Substitutions in a nanobody directed at Acidilobus Cmr5

The target is the CRISPR type III-B/RAMP module-associated protein Cmr5 from Acidilobus.

Target sequence: MSYEVLGGIIDVLISHINSLERSEKRIKDTESPSAIASIMLYKSWKASLLKITAKAKETYEEAKRGNKLAASIDSCALADMVNNVLISSNPEDPVFMELRPVLTYLKDIALASCSPDLQPTIQP

Starting nanobody, numbered sequentially along the chain: QLQLVESGGGLVQAGGSLRLSCTASGSGYDMGWFRQGPGKEREFVAYIWLDKGSPYYADSVKGRFTISRDNAKNTLYLQMNSLKSEDTAVYYCAAERPGDNSSSVWGKGTRVTVSS

The predicted pose of the binder on its target:
Amino acid sequence: MSYEVLGGIIDVLISHINSLERSEKRIKDTESPSAIASIMLYKSWKASLLKITAKAKETYEEAKRGNKLAASIDSCALADMVNNVLISSNPEDPVFMELRPVLTYLKDIALASCSPDLQPTIQP
Amino acid sequence: QLQLVESGGGLVQAGGSLRLSCTASGSGYDMGWFRQGPGKEREFVAYIWLDKGSPYYADSVKGRFTISRDNAKNTLYLQMNSLKSEDTAVYYCAAERPGDNSSSVWGKGTRVTVSS
Repeated sequence: MSYEVLGGIIDVLISHINSLERSEKRIKDTESPSAIASIMLYKSWKASLLKITAKAKETYEEAKRGNKLAASIDSCALADMVNNVLISSNPEDPVFMELRPVLTYLKDIALASCSPDLQPTIQP
Repeated sequence: QLQLVESGGGLVQAGGSLRLSCTASGSGYDMGWFRQGPGKEREFVAYIWLDKGSPYYADSVKGRFTISRDNAKNTLYLQMNSLKSEDTAVYYCAAERPGDNSSSVWGKGTRVTVSS
């Protein structure tokens, strides 16, 4: 059940990757300083999101297979990966400002699944 | 026409530090540092948009390099710490007016060589 939420987050991340690709392709003058800087920043964010999405997909698939230990280990790695992006990013970066809510949510759900012995979520 | 003069390049050992300067003949420009290493294309290093406050960095230099500017002197700086051999390049200062890509100006560059 918690991994169905992860599936939804994966779809949101893919949507952001596609939006970054469109933004990069709109830049027509590739020789100006601001265009070069923007292209490189979009490429950097796409690479980061691709890594996070790949790890999230691995975590999702292990959970679906019932591989609880593997899914928990993957969730720990996913939470650490996402947290490192959150703490190292410029808070005024307009790409980061758009991504911060979904990355924060992903970190929180990954942390909740990270330790199988961590207190279980209060079951409704 | 805006003029940009870079200085501060030189030879430095790996692990060392160097500070680059770029003095502009005018103000009101977004500014940044770019570099071109041997056999490579010119790449982004760091950039300050006039309107955005905080600088942006390439992933390869985050945590090691710091860009800053002194508006009173129209001077852009790049503090480079923990230098590696892959930082060897000609470093270029560049400027353009916000929202006007046709106003872009590039400096002639200053060479940084990092030896082991």

All structures and effects described here are computed predictions, and none has been confirmed by experiment.

The first variant carries S104R in the binder's third complementarity-determining region (CDR3). The starting design has no reliable placement on the target, so none of its residues can be assigned contacts. After S104R, the predicted affinity is lower. The placement stays uncertain, leaving the loss unexplained.

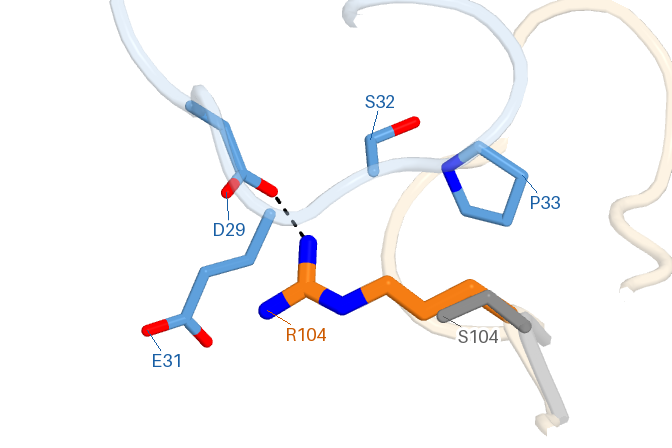
Binder substitution S104R near target D29, E31, S32 and P33, with the old side chain gray, the new one orange and target residues blue. Only one of the repeated predictions is pictured each time, with dashes for its possible hydrogen bonds; the text counts only contacts that most of the models share.

A94M lengthens a small side chain at the base of CDR3. Put simply, it is predicted to make the binder hold the target less tightly. No dependable pose emerges to show why.

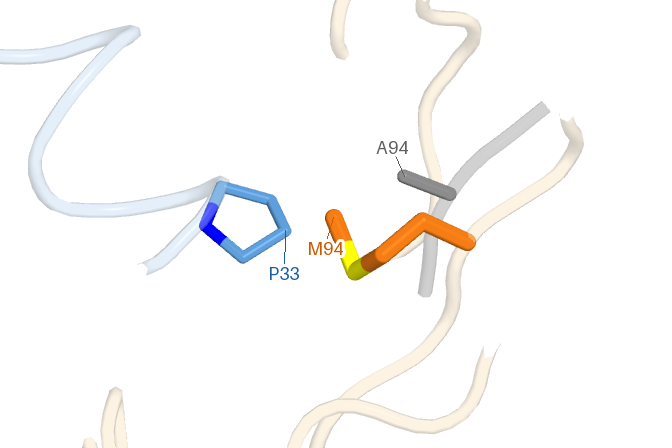
Binder substitution A94M with target P33.

Y47T+S54G+S104M trims two side chains in the CDR2 region and enlarges one in CDR3. This combination weakens modelled binding. The complex remains ill defined, and the three effects cannot be separated.

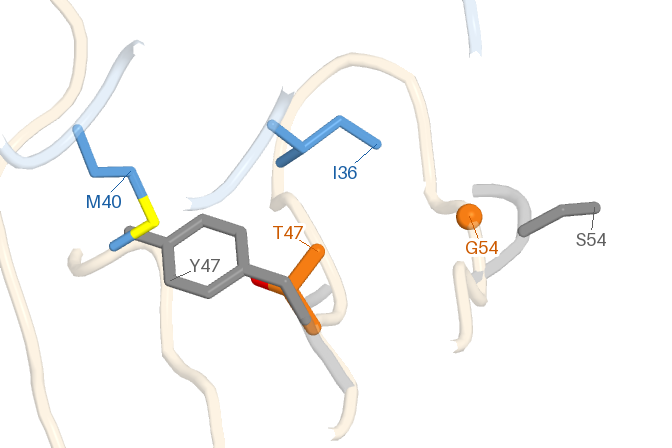
Y47T+S54G with target I36 and M40, the old binder overlaid on the new pose.

Y47D+Y56F+S104K introduces two charges and removes the hydroxyl at binder position 56. After these substitutions, the expected affinity is lower, again without a pose that can be interpreted.

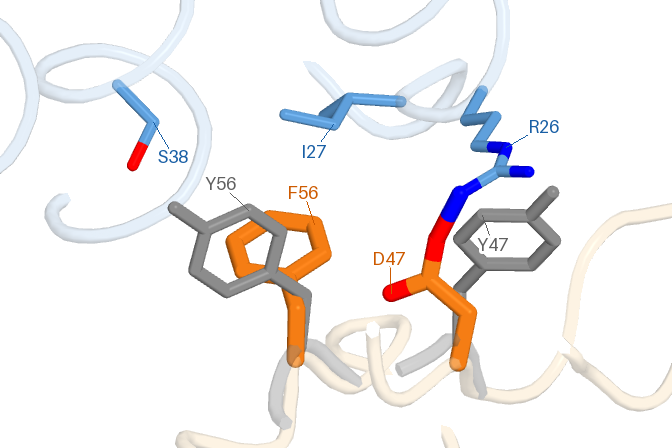
Y47D+Y56F with target R26, I27 and S38, the old binder overlaid on the new pose.

E96M exchanges an acidic CDR3 residue for a nonpolar one of similar length. The binder is predicted to stick less tightly. The carboxylate may therefore be useful, although the uncertain structure identifies no partner for it.

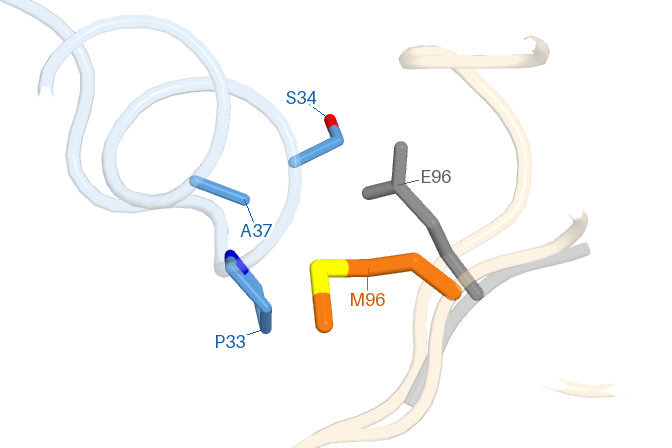
E96M with target P33, S34 and A37, the old binder overlaid on the new pose.

S54Y+E96L+S104L places an aromatic ring in CDR2 and two leucines in CDR3. The set weakens computed binding and yields no trustworthy contacts. The starting sequence remains the working design.

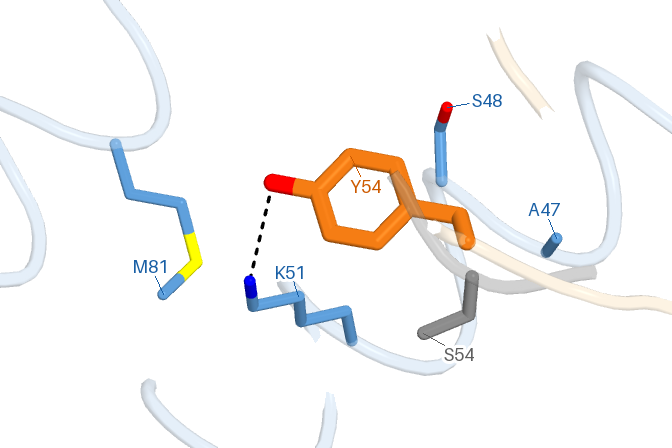
S54Y with target A47, S48, K51 and M81, the old binder overlaid on the new pose.

S54F replaces the same small CDR2 serine, this time alone. After S54F, the predicted affinity is far higher, and the variant becomes the working design. The binder now adopts a well-defined pose, with F54 resting against target N90 and D93. The ring probably offers this target loop a broad packing surface that serine cannot. The earlier tyrosine could have offered one too, but its accompanying substitutions may have masked any benefit.

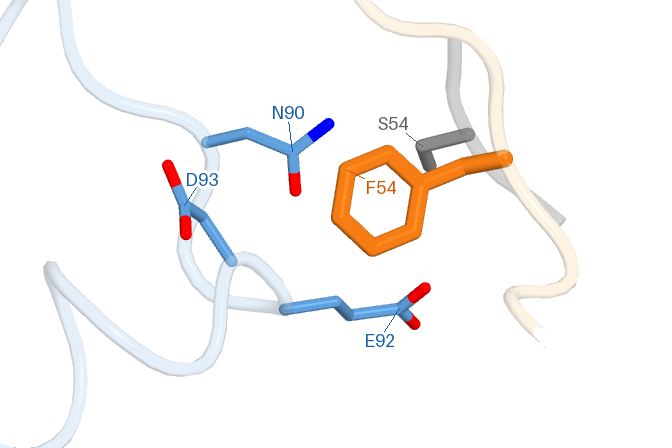
Binder substitution S54F with target N90, E92 and D93.

A95N alters a residue at the base of CDR3 that only grazes target P33. In the model, the binder sticks about as tightly as before. Asparagine makes the same marginal contact, suggesting that this side chain contributes little, and alanine is retained.

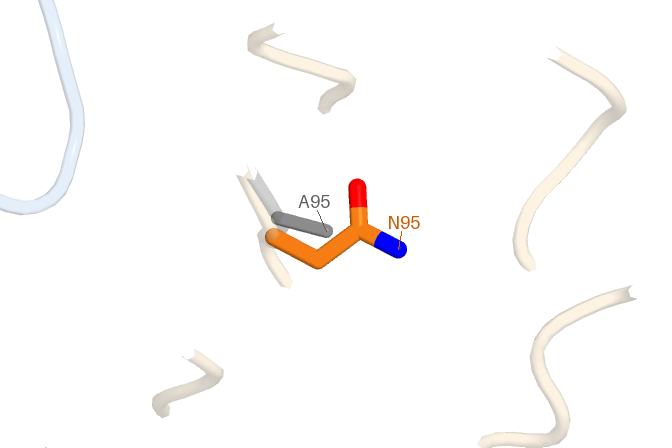
Binder substitution A95N, with no target residue near enough to draw.

W49V+A94M+E96H changes three interface residues. Binder W49 hydrogen bonds to target S34 and lies against A37 and L41, while binder A94 contacts target P33. Binder E96 rests on target S34 and hydrogen bonds to its backbone and to S32. The combination greatly weakens predicted binding. The defined pose disappears, plausibly because packing and hydrogen bonds along one target helix are disturbed together.

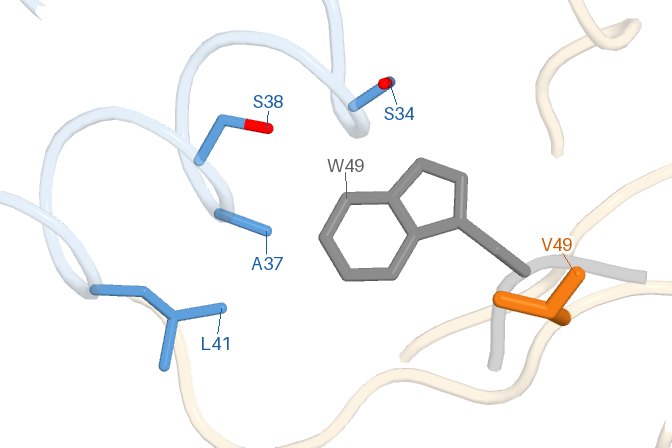
W49V with target S34, A37, S38 and L41, the variant overlaid on the earlier pose.

Y47W+A94K+E96R puts positive charges at two of those positions and enlarges binder Y47, which covers target P33, S34 and A37. After these substitutions, the computed affinity is far lower, and the binder has no settled position. Exposed backbone amides at the start of a helix generally favor an acidic partner, which may explain why arginine would be a poor replacement for E96, though its effect is not isolated.

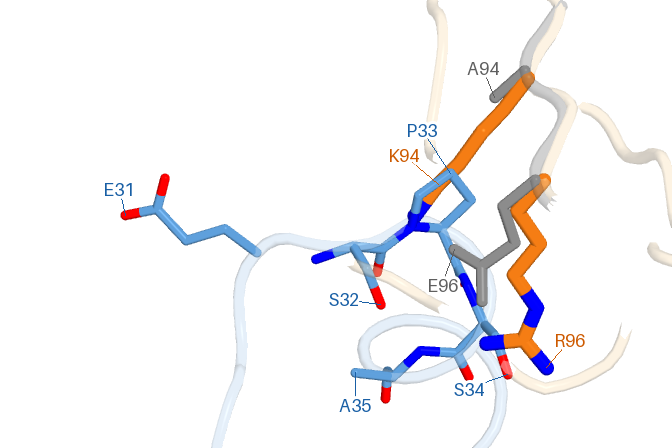
A94K+E96R with target E31 through A35, the variant overlaid on the earlier pose.

Y47M+E96I+S104R removes the Y47 ring and the E96 carboxylate, and lengthens binder S104, which sits against target P33. Put simply, the binder is expected to hold far less tightly. No reliable pose remains. E96M and S104R each fare poorly alone in the starting design, so lost hydrogen bonds and crowding near the proline may both contribute.

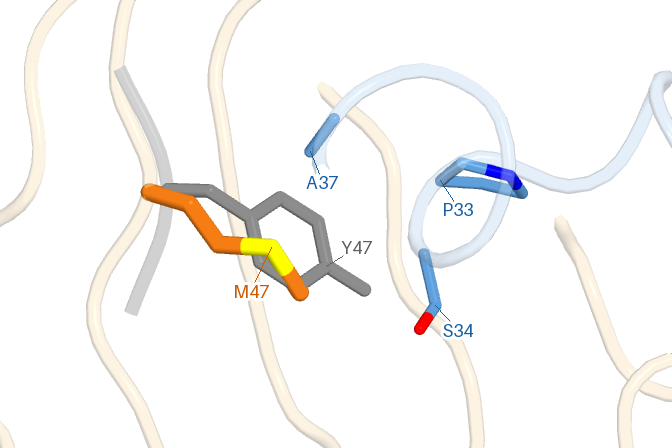
Y47M with target P33, S34 and A37, the variant overlaid on the earlier pose.

W49Y+F54Y+N101Y installs tyrosine in place of W49 on the target helix, F54 on the target loop, and N101, which contacts target D29 and hydrogen bonds to target S32. The set sharply weakens modelled binding. Y49 has no stable contact, Y54 shifts to target N90, P91 and E92, and Y101 merely touches target S32. Binder E96 gains a hydrogen bond to target S34, apparently too little to compensate. Aromatic character alone seems insufficient.

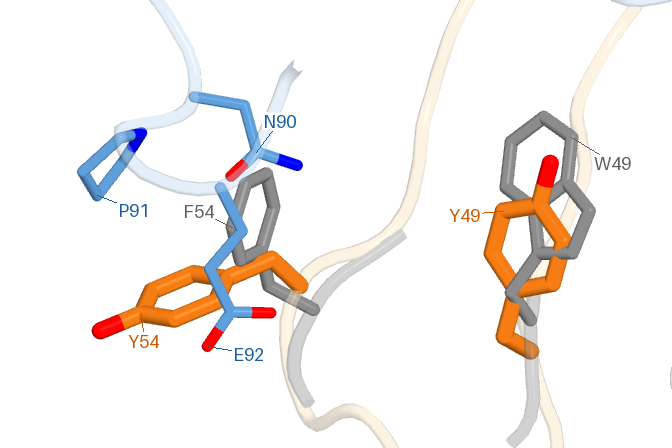
W49Y+F54Y with target N90, P91 and E92, the old binder overlaid on the new pose.

A95I+E96H+S104L enlarges two binder residues beside target P33 and replaces the glutamate bonded to target S32 and S34. After this change, the predicted affinity is far lower. The pose becomes uncertain, consistent with a need for E96, although the added bulk could also be responsible.

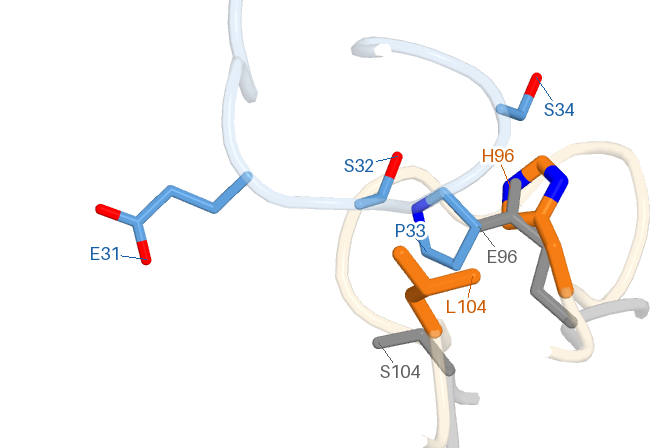
E96H+S104L with target E31 through S34, the variant overlaid on the earlier pose.

K52T+P55K changes two CDR2 residues near F54, neither in steady contact with the target. The binder is predicted to stick more tightly, and both substitutions enter the working design. T52 only brushes target E92, as K55 does target N90. Elsewhere, binder E96 gains a hydrogen bond to target S34, and binder N101 moves its hydrogen bond from target S32 to S34. The benefit may be indirect, perhaps arising from a change in loop conformation.

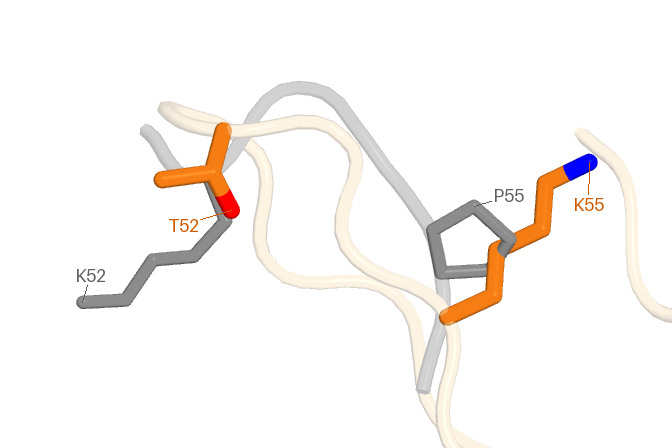
Binder substitutions K52T+P55K, with no target residue near enough to draw.

Y47W+W49K alters the aromatic pair on the helix, where Y47 covers target P33, S34 and A37 and W49 now rests on A37 alone. The double substitution greatly weakens computed binding. W47 keeps only target P33, K49 finds no steady partner, and binder F54 loses its packing against target L41, D93 and P94. Binder W106 gains a hydrogen bond to the target E31 backbone. The original pair thus appears to help position F54.

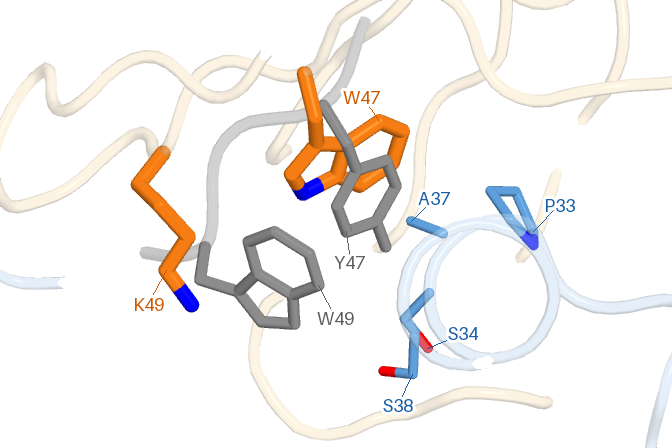
Y47W+W49K with target P33, S34, A37 and S38.

T52S removes a methyl group from a residue at the fringe of target E92. After T52S, the expected affinity is essentially unchanged. Serine makes the same glancing contact, so the methyl seems dispensable. The working design keeps T52.

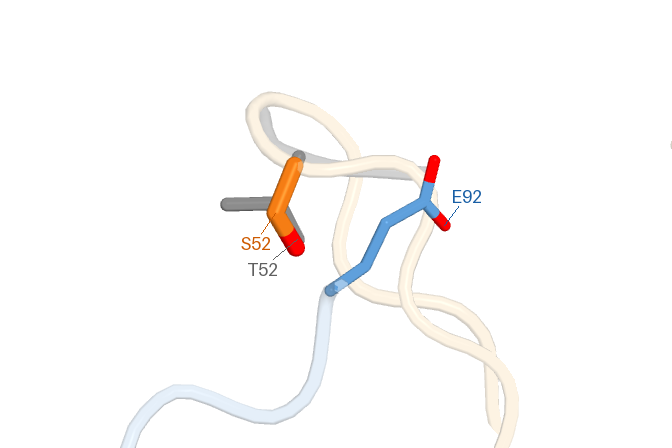
Binder substitution T52S with target E92.

In L50Y+K55T+N101S, the outgoing L50 has no stable contact, K55 skims target N90, and N101 lies against target S32 while hydrogen bonding to S34. Put simply, the binder is predicted to hold more tightly, and all three substitutions are carried forward. Y50 and T55 remain peripheral, whereas S101 touches and hydrogen bonds to target D29. Binder D30 and Y47 gain hydrogen bonds to target S34, while binder E96 loses the one it had gained. The shorter serine may allow a better polar network, but no variant isolates its contribution.

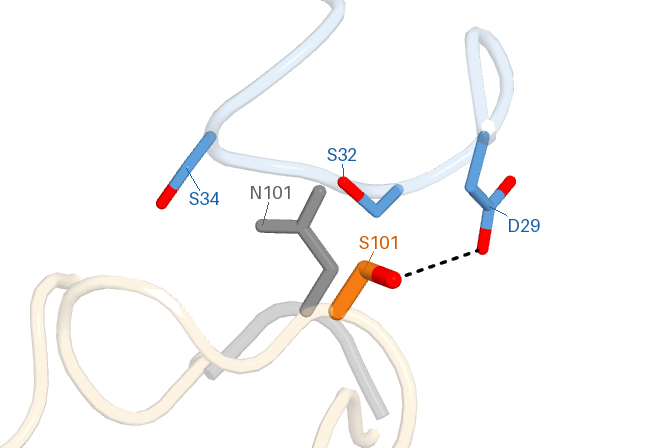
Binder substitution N101S with target D29, S32 and S34.

W49F shrinks the ring that rests on target A37. This substitution strongly weakens predicted binding. F49 scarcely reaches target A37 and S38, suggesting that the larger indole is needed to span the gap. That reading also fits the losses in variants carrying valine, tyrosine or lysine here.

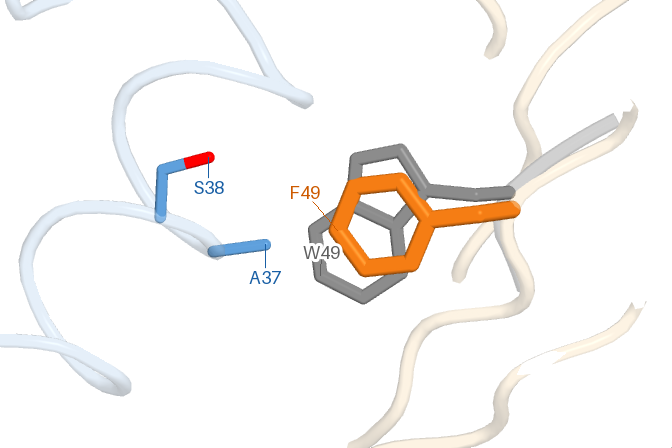
Binder substitution W49F with target A37 and S38.

D30H+S101R replaces the CDR1 aspartate that hydrogen bonds to target S34 and the serine bonded to target D29. After these substitutions, the modelled affinity is far lower. Both bonds vanish, with H30 just grazing target S34 and R101 lying against target S32. Binder F54 leaves target E92, D93 and P94 for S89, binder Y56 meets target S44, and binder R42 forms a salt bridge with target E31. The larger side chains probably displace the binder, and the new contacts do not appear to repay the loss.

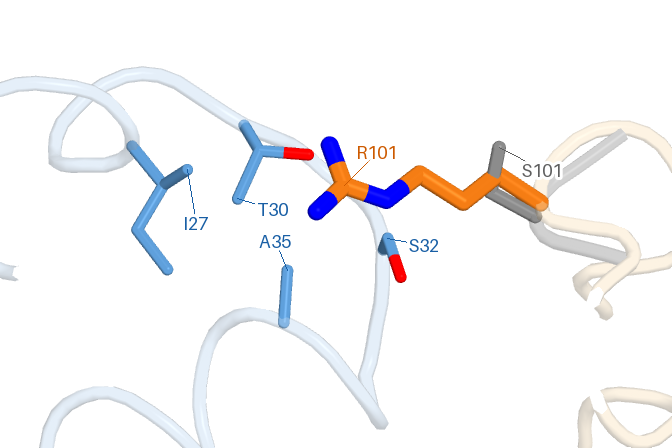
S101R with target I27, T30, S32 and A35, the old binder overlaid on the new pose.

The best design overall carries L50Y+K52T+S54F+P55T+N101S relative to the start. It is predicted to bind far better, through a confidently modelled interface.

Final sequence: QLQLVESGGGLVQAGGSLRLSCTASGSGYDMGWFRQGPGKEREFVAYIWYDTGFTYYADSVKGRFTISRDNAKNTLYLQMNSLKSEDTAVYYCAAERPGDSSSSVWGKGTRVTVSS

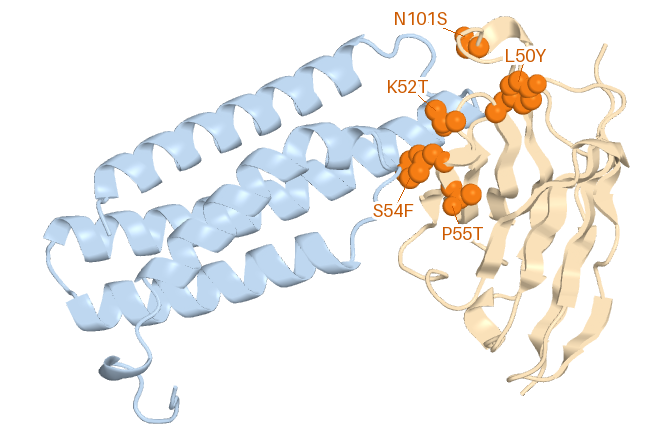
The final complex, with the target pale blue, the binder pale orange and side chains that differ from the start as orange spheres.

The predictions favor a binder that covers the target helix from P33 to L41 with aromatic side chains. Binder F34, Y47 and W106 surround target P33, assisted by the small A94 and S104. Binder F44, Y47 and W49 meet target A37, and binder Y56 lies against target M40 and L41, hydrogen bonding to the M40 backbone. Binder F54 extends the interface from target L41 to N90, E92, D93 and P94. Single substitutions give the strongest support to tryptophan at binder position 49 and phenylalanine at 54.

Around target D29, S32 and S34, the predictions favor acidic and hydroxyl-bearing partners, supplied by binder D30, Y47, E96 and S101. They disfavor replacing E96, shrinking W49 or adding bulk at binder positions 94 and 104. On the evidence of combined substitutions only, they also disfavor replacing Y47 or D30 and placing a large residue at 101. Binder positions 52 and 95 lie at the margin and tolerate the modest changes tried.